The starting design was a 113-residue nanobody set against the loops of a fibronectin type-III domain-containing protein.

Target sequence: MCLLRPLLLPPGPPGAPGGVVVRDIGDTSVQLSWSRGFDNHSPIAKYTLQARTLPSGKPVNPANIEGNAETAQVLGLTPWTDYEFRVLASNILGTGEPSGPSSKIQTKEAGQSPGGAVVSGTDTSSP

Starting nanobody: EVQLVESGGGVVQPGGSLRLSCVASRILISDYTMAWYRQTPGNQRDWLATINSNGETGYADSVKGRFTVSRDNAKNTVYLQMNSLRPEDTALYYCRDAGYDYWGQGTLVTVSS

Residues are numbered sequentially along each chain, not by an antibody scheme. All structures and binding effects described here were computed, and none was measured in a laboratory.

In CDR1, the binder's Y32 lay against target S56 and its T33 against target T81. In CDR2, T50 hydrogen-bonded to the backbone of target P79 and leaned on target W80, while T57 and Y59 made backbone hydrogen bonds to target W80 and E109, respectively. From CDR3, R96 hydrogen-bonded to target T78 and A98 rested on it. The framework took part too: W47 covered target P79, E109 and A110, and K64 formed a salt bridge with target E109.

The first variant, T57S in CDR2, scored above the starting design and became the running best. Threonine had made a backbone hydrogen bond to target W80, whereas serine only grazed that residue. Dropping the methyl group may have given the loop more freedom, but the contacts did not explain the gain.

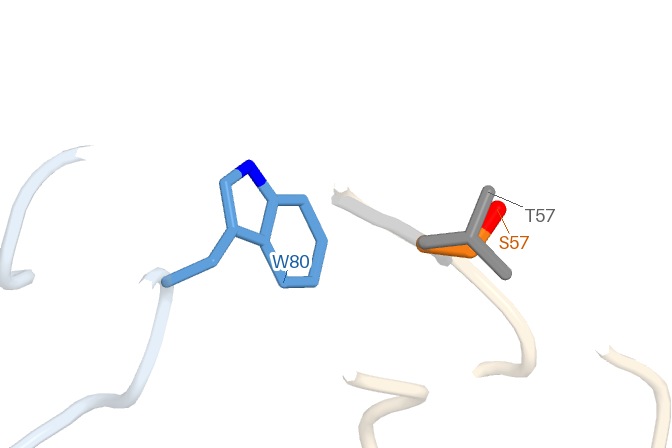
T57S beside target W80, with the old side chain in gray, the new one in orange and target residues in blue. The close-ups each come from a single predicted structure, whose polar contacts are dashed; some don't hold up in repeat predictions, and the text doesn't count them.

Y59F, also in CDR2, was predicted to be tolerated, and the running best stayed as it was. Phenylalanine kept the hydrogen bond to target E109. That bond used the binder's backbone, so it had no need of the tyrosine hydroxyl.

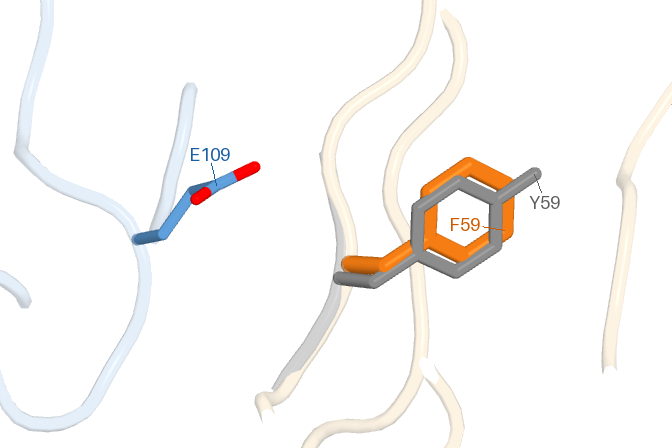
Y59F with target E109.

A variant combining N52D and G58S in CDR2 with A98S in CDR3 scored far below the running best. It could not be placed reliably on the target. Previously, N52 had rested on target W80, G58 had brushed target W80 and E109, and A98 had sat against target T78. An aspartate near the target's acidic D82 could have been repelled, but no edit could be singled out.

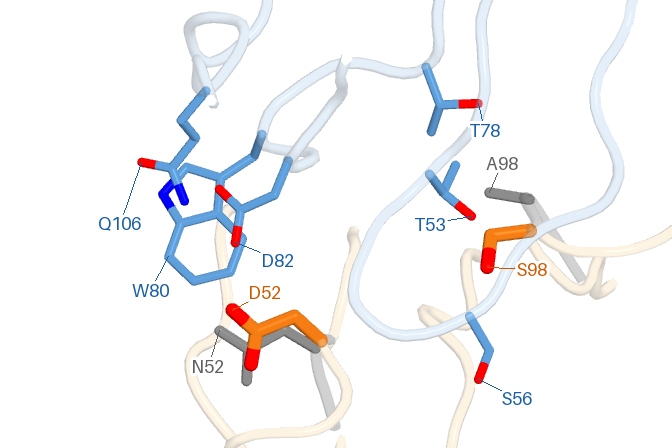
A98S and N52D overlaid on the earlier pose, with target T53, S56, T78, W80, D82 and Q106.

D31L in CDR1 was predicted to be damaging. Aspartate had lightly touched target P55 and S56, and leucine reached only the serine. Binder Y32 gained contact with target G57, while binder S53 lost its packing against target P55. The hydrophobic side chain apparently found little to bury itself against at this edge.

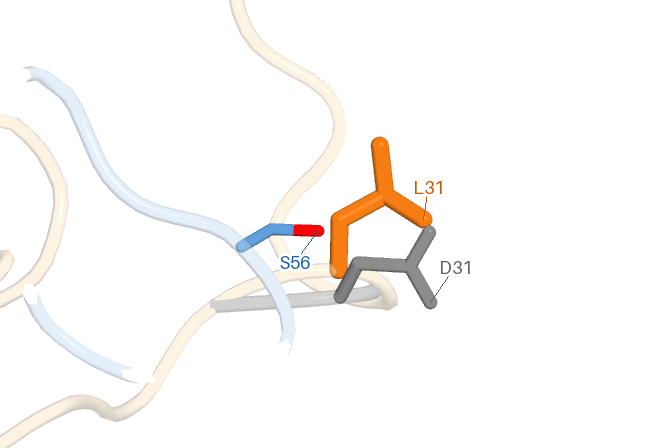
D31L near target S56, with the old binder laid onto the new pose.

T50G in CDR2 scored far below the running best. Threonine had both hydrogen-bonded to the backbone of target P79 and packed against target W80, and glycine kept only a faint touch on the tryptophan. Binder N52 and E56 also lost their packing there. A new backbone hydrogen bond from binder E56 to target W80 and contact between binder Y100 and target G57 did not compensate, suggesting that the threonine anchored this region.

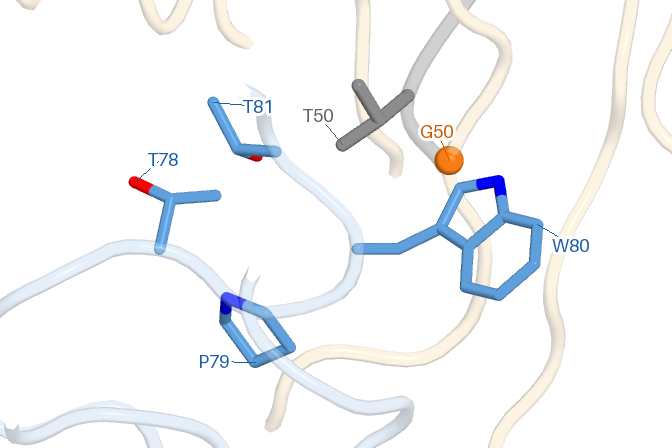
T50G among target T78, P79, W80 and T81.

Pairing D31L with the CDR2 edit N52K was predicted to be strongly damaging. Like asparagine, the lysine lay against target W80, and it added a salt bridge to target D82 and a hydrogen bond to target Q106. Leucine again barely reached target S56, and packing was lost between binder S53 and target P55 and between binder E56 and target W80. Attractive new bonds did not guarantee a better design, and the contacts left the size of the drop unexplained.

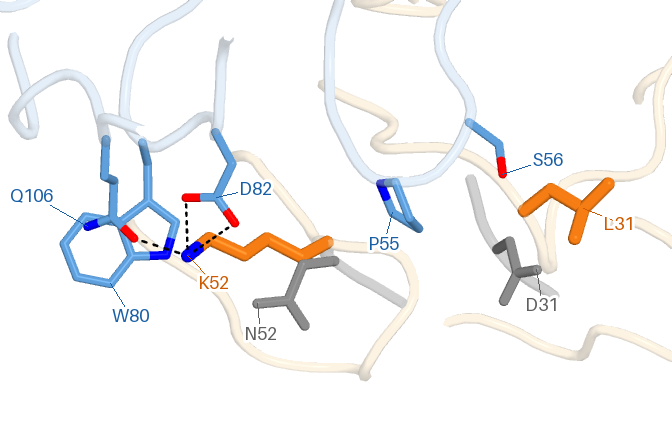
N52K and D31L with target P55, S56, W80, D82 and Q106.

E56K with Y59F, both in CDR2, scored about level with the running best and was not kept. Lysine rested on target W80 as glutamate had, and the backbone bond to target E109 survived. Since reversing the charge mattered so little, the contact at binder position 56 probably depended on the side chain's carbon stem.

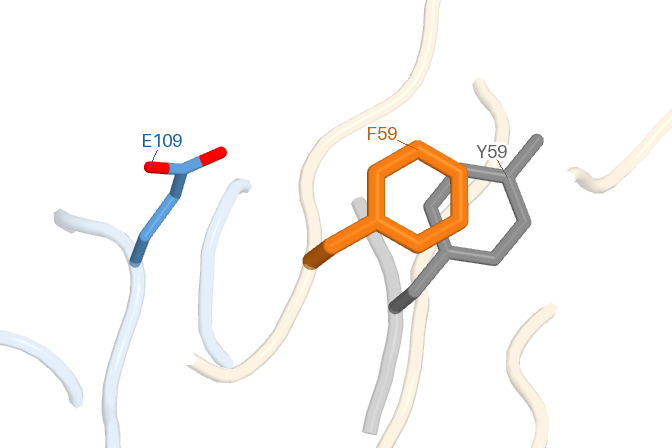
Y59F next to target E109.

Together, D31L, the reversion S57T and A98P scored far below the running best. No dependable binding pose emerged. Two of these edits had already been disfavored separately, since leucine 31 had scored below aspartate and threonine 57 below serine. Proline may also have strained CDR3 where alanine had met target T78, though its share was unknown.

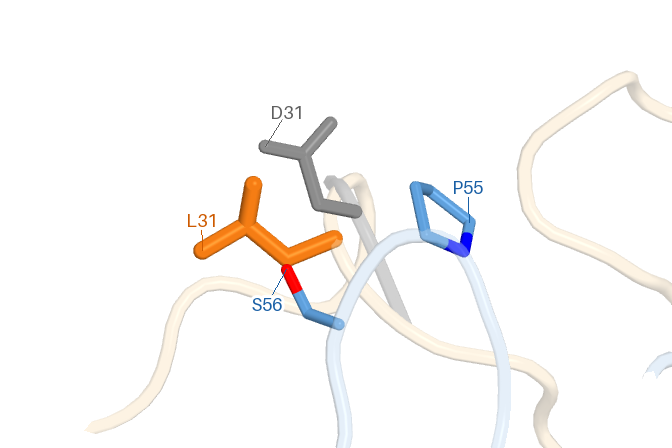
D31L overlaid on the earlier pose, near target P55 and S56.

L28S and Y32H in CDR1, joined by N52K, were predicted to be advantageous, and all three entered the running best. Binder position 28 had no stable target contact with either side chain, and histidine touched target S56 more lightly than tyrosine had. Lysine traded asparagine's contact with target W80 for packing and a salt bridge with target D82, plus a hydrogen bond to target Q106.

Elsewhere, binder S57 made a backbone hydrogen bond to target W80, and binder Y100 settled against target S56 and hydrogen-bonded to it. Binder W47 and E56 lost packing on target W80, as did binder S53 on target P55. The lysine had made the same polar bonds alongside D31L with the opposite outcome, so the credit belonged to the combination.

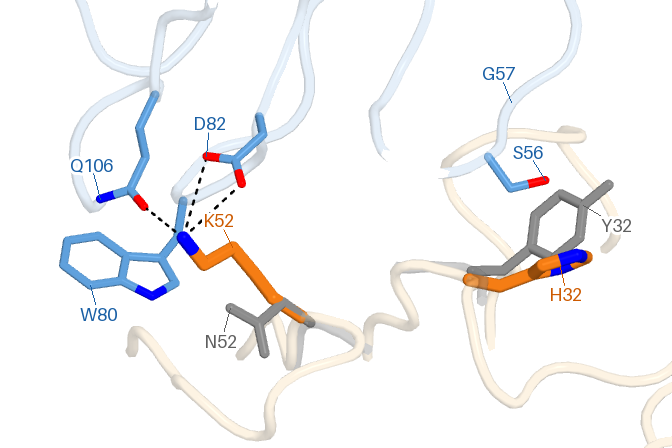
N52K and Y32H with target S56, G57, W80, D82 and Q106.

Y59F with Y100L in CDR3 scored below the new running best. Y100 had hydrogen-bonded to target S56 and lain along target S56, G57 and K58, whereas leucine held no lasting contact. The pose shifted, and although binder W47 regained target W80, binder G99 lost its backbone hydrogen bond with target K58. F59 kept its bond to target E109, leaving the loss of tyrosine 100 as the likelier cause.

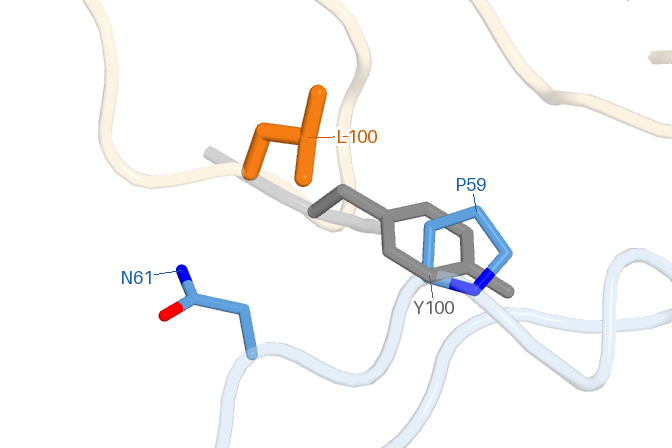
Y100L near target P59 and N61, with the old binder laid onto the new pose.

On its own, Y59F was predicted to be tolerated in this background too, and was not adopted. Its backbone bond to target E109 was intact, which strengthened the case that Y100L had caused the preceding drop.

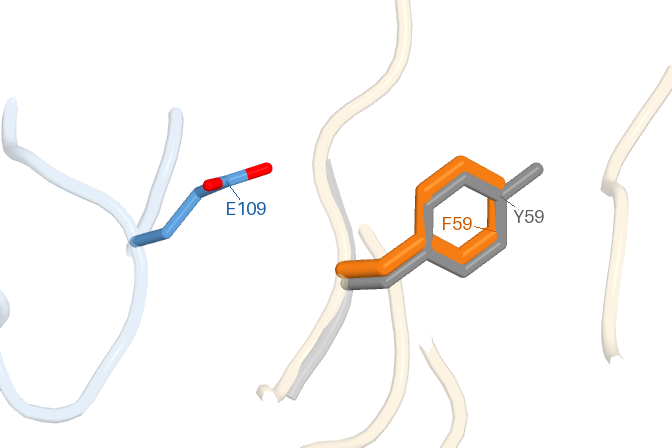
Y59F facing target E109.

For Y59N with R96K in CDR3, the predicted effect was damaging. Even asparagine preserved the backbone bond to target E109. Lysine, however, lost arginine's hydrogen bond to target T78 and scarcely touched it, while binder Y100 lost its bond and packing with target S56. Arginine's reach and broad guanidinium group may have mattered more than charge alone, although removal of the ring at binder position 59 could also have contributed.

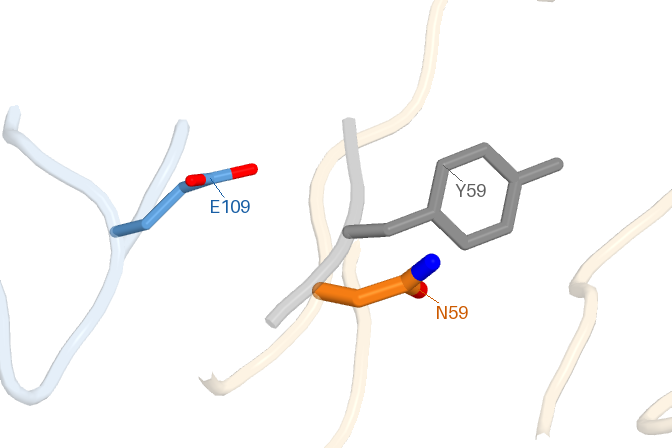
Y59N with target E109.

T50E in CDR2 was predicted to be severely damaging. The binder no longer had a credible placement. Glutamate is longer than threonine and negatively charged, a poor match for a snug site against target W80 and the backbone of target P79. Taken with T50G, this suggested that the site needed a small side chain able to donate a hydrogen bond.

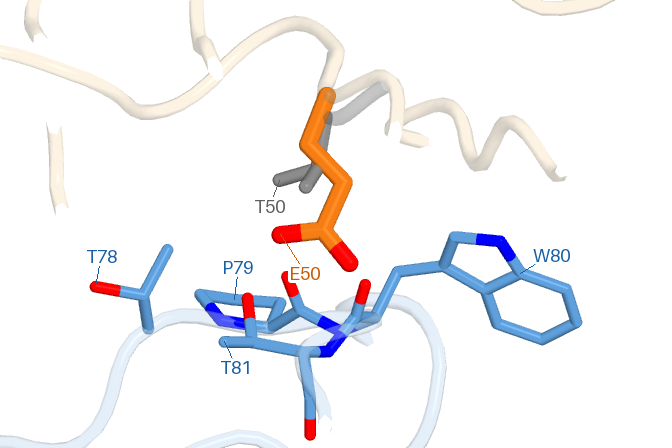
T50E overlaid on the earlier pose, among target T78, P79, W80 and T81.

The CDR2 edit S53N scored roughly the same as the running best and was left behind. Asparagine pressed against target P55, which serine had only skimmed, but the closer contact brought no clear predicted benefit.

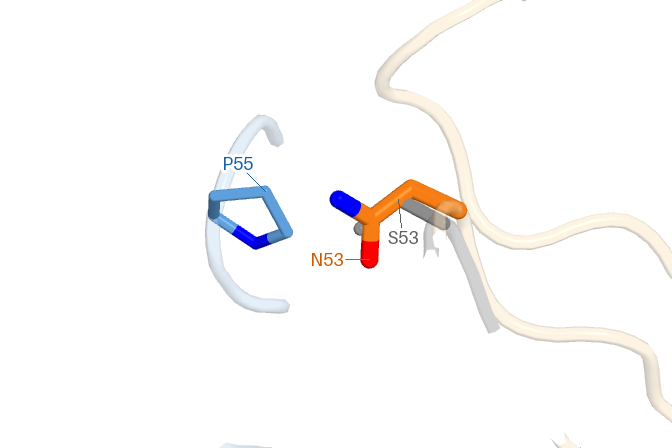
S53N beside target P55.

T33P in CDR1 with S53A in CDR2 scored above the running best, and both were carried forward. Proline kept threonine's contact with target T81 and also reached the target's T53, on a strand. Alanine packed against target P55 more closely than serine had, and binder D31 gained a backbone-to-backbone hydrogen bond with target S56. Compact nonpolar side chains plausibly suited these surfaces, and proline may have steadied CDR1, but neither edit was tested alone.

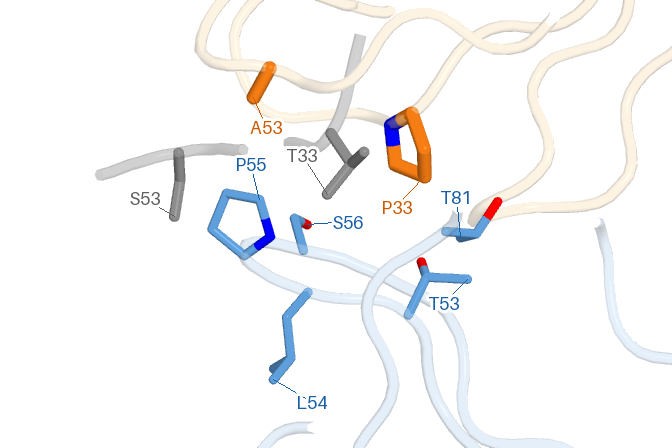
T33P and S53A with target T53, L54, P55, S56 and T81.

E56Y in CDR2, with A98K and Y100S in CDR3, scored far below that design. The variant yielded no trustworthy pose. E56 had only brushed target W80 and Q106, so the CDR3 edits were the stronger suspects. Lysine added bulk and charge where alanine had fitted against target T78, and serine removed the ring lying along target S56, G57 and K58.

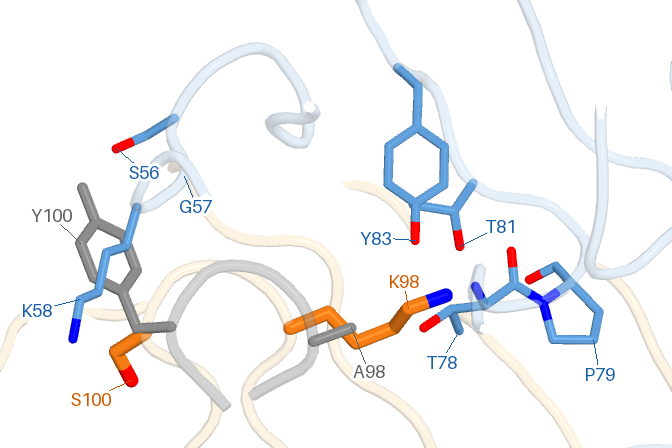
A98K and Y100S overlaid on the earlier pose, with target S56, G57, K58, T78, P79, T81 and Y83.

The reversion H32Y, combined with Y59F and Y100F, was predicted to be damaging. Tyrosine 32 lay against target S56 and G57, more contact than histidine had made, and F59 kept its backbone bond. Phenylalanine 100 lacked the hydroxyl to bond with target S56 and retained only target K58, and the pose moved. This suggested that the hydroxyl helped position CDR3, though the edit at binder position 32 may have shared responsibility.

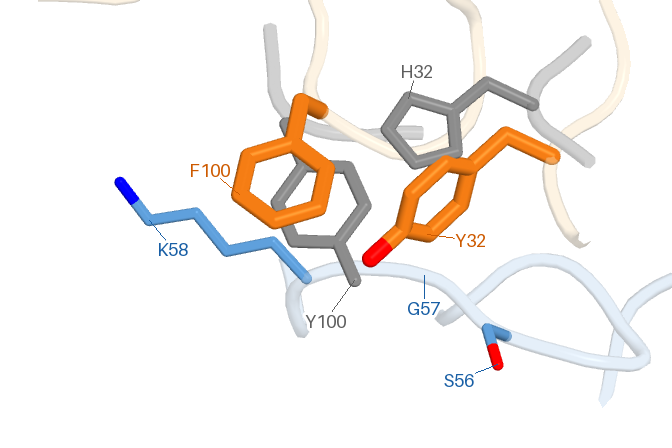
Y100F and H32Y with target S56, G57 and K58.

T50N and S57L in CDR2, together with R96T in CDR3, scored far below the running best. The binding pose became uncertain. All three original residues had made hydrogen bonds: T50 to target P79, S57 through its backbone to target W80, and R96 to target T78. Larger side chains may have crowded the tryptophan, while threonine 96 probably lacked the reach, but these effects could not be separated.

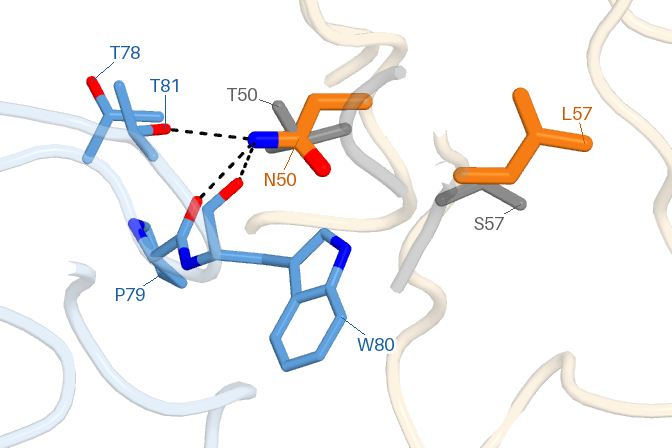
T50N and S57L overlaid on the earlier pose, with target T78, P79, W80 and T81.

The best design overall carried L28S, Y32H, T33P, N52K, S53A and T57S. It scored far above the starting nanobody, and its interface was predicted with confidence.

Final sequence: EVQLVESGGGVVQPGGSLRLSCVASRISISDHPMAWYRQTPGNQRDWLATIKANGESGYADSVKGRFTVSRDNAKNTVYLQMNSLRPEDTALYYCRDAGYDYWGQGTLVTVSS

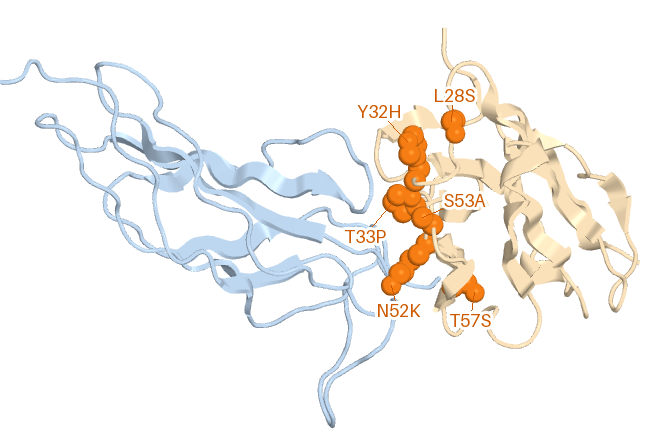
The final complex, with the target in pale blue, the binder in pale orange and side chains that differ from the start as orange spheres.

Against the target loop from T78 to D82, the predictions favored a close fit with well-placed hydrogen bonds. Binder T50 had the clearest support, bonding to target P79 and packing on target W80, with serine preferred to threonine at binder position 57. Binder R96 and a small A98 met target T78. Binder K52 complemented target D82 and Q106, though it was favored only alongside L28S and Y32H.

Along target T53 to K58, the predictions favored the compact pair P33 and A53, the retained D31, and a tyrosine at binder position 100 supplying both ring and hydroxyl, next to the backbone bond from binder G99. Around target E109, binder W47 and K64 provided packing and a salt bridge, though neither was edited. Binder position 59 bonded through its backbone and accepted either tyrosine or phenylalanine.

The predictions argued against replacing binder T50 or putting leucine at position 31. Changes to binder R96, A98 and Y100 also appeared only in lower-scoring designs, although always with other edits. Added contacts did not reliably improve predicted binding, so the favored side chains were those that fitted while leaving these anchors in place.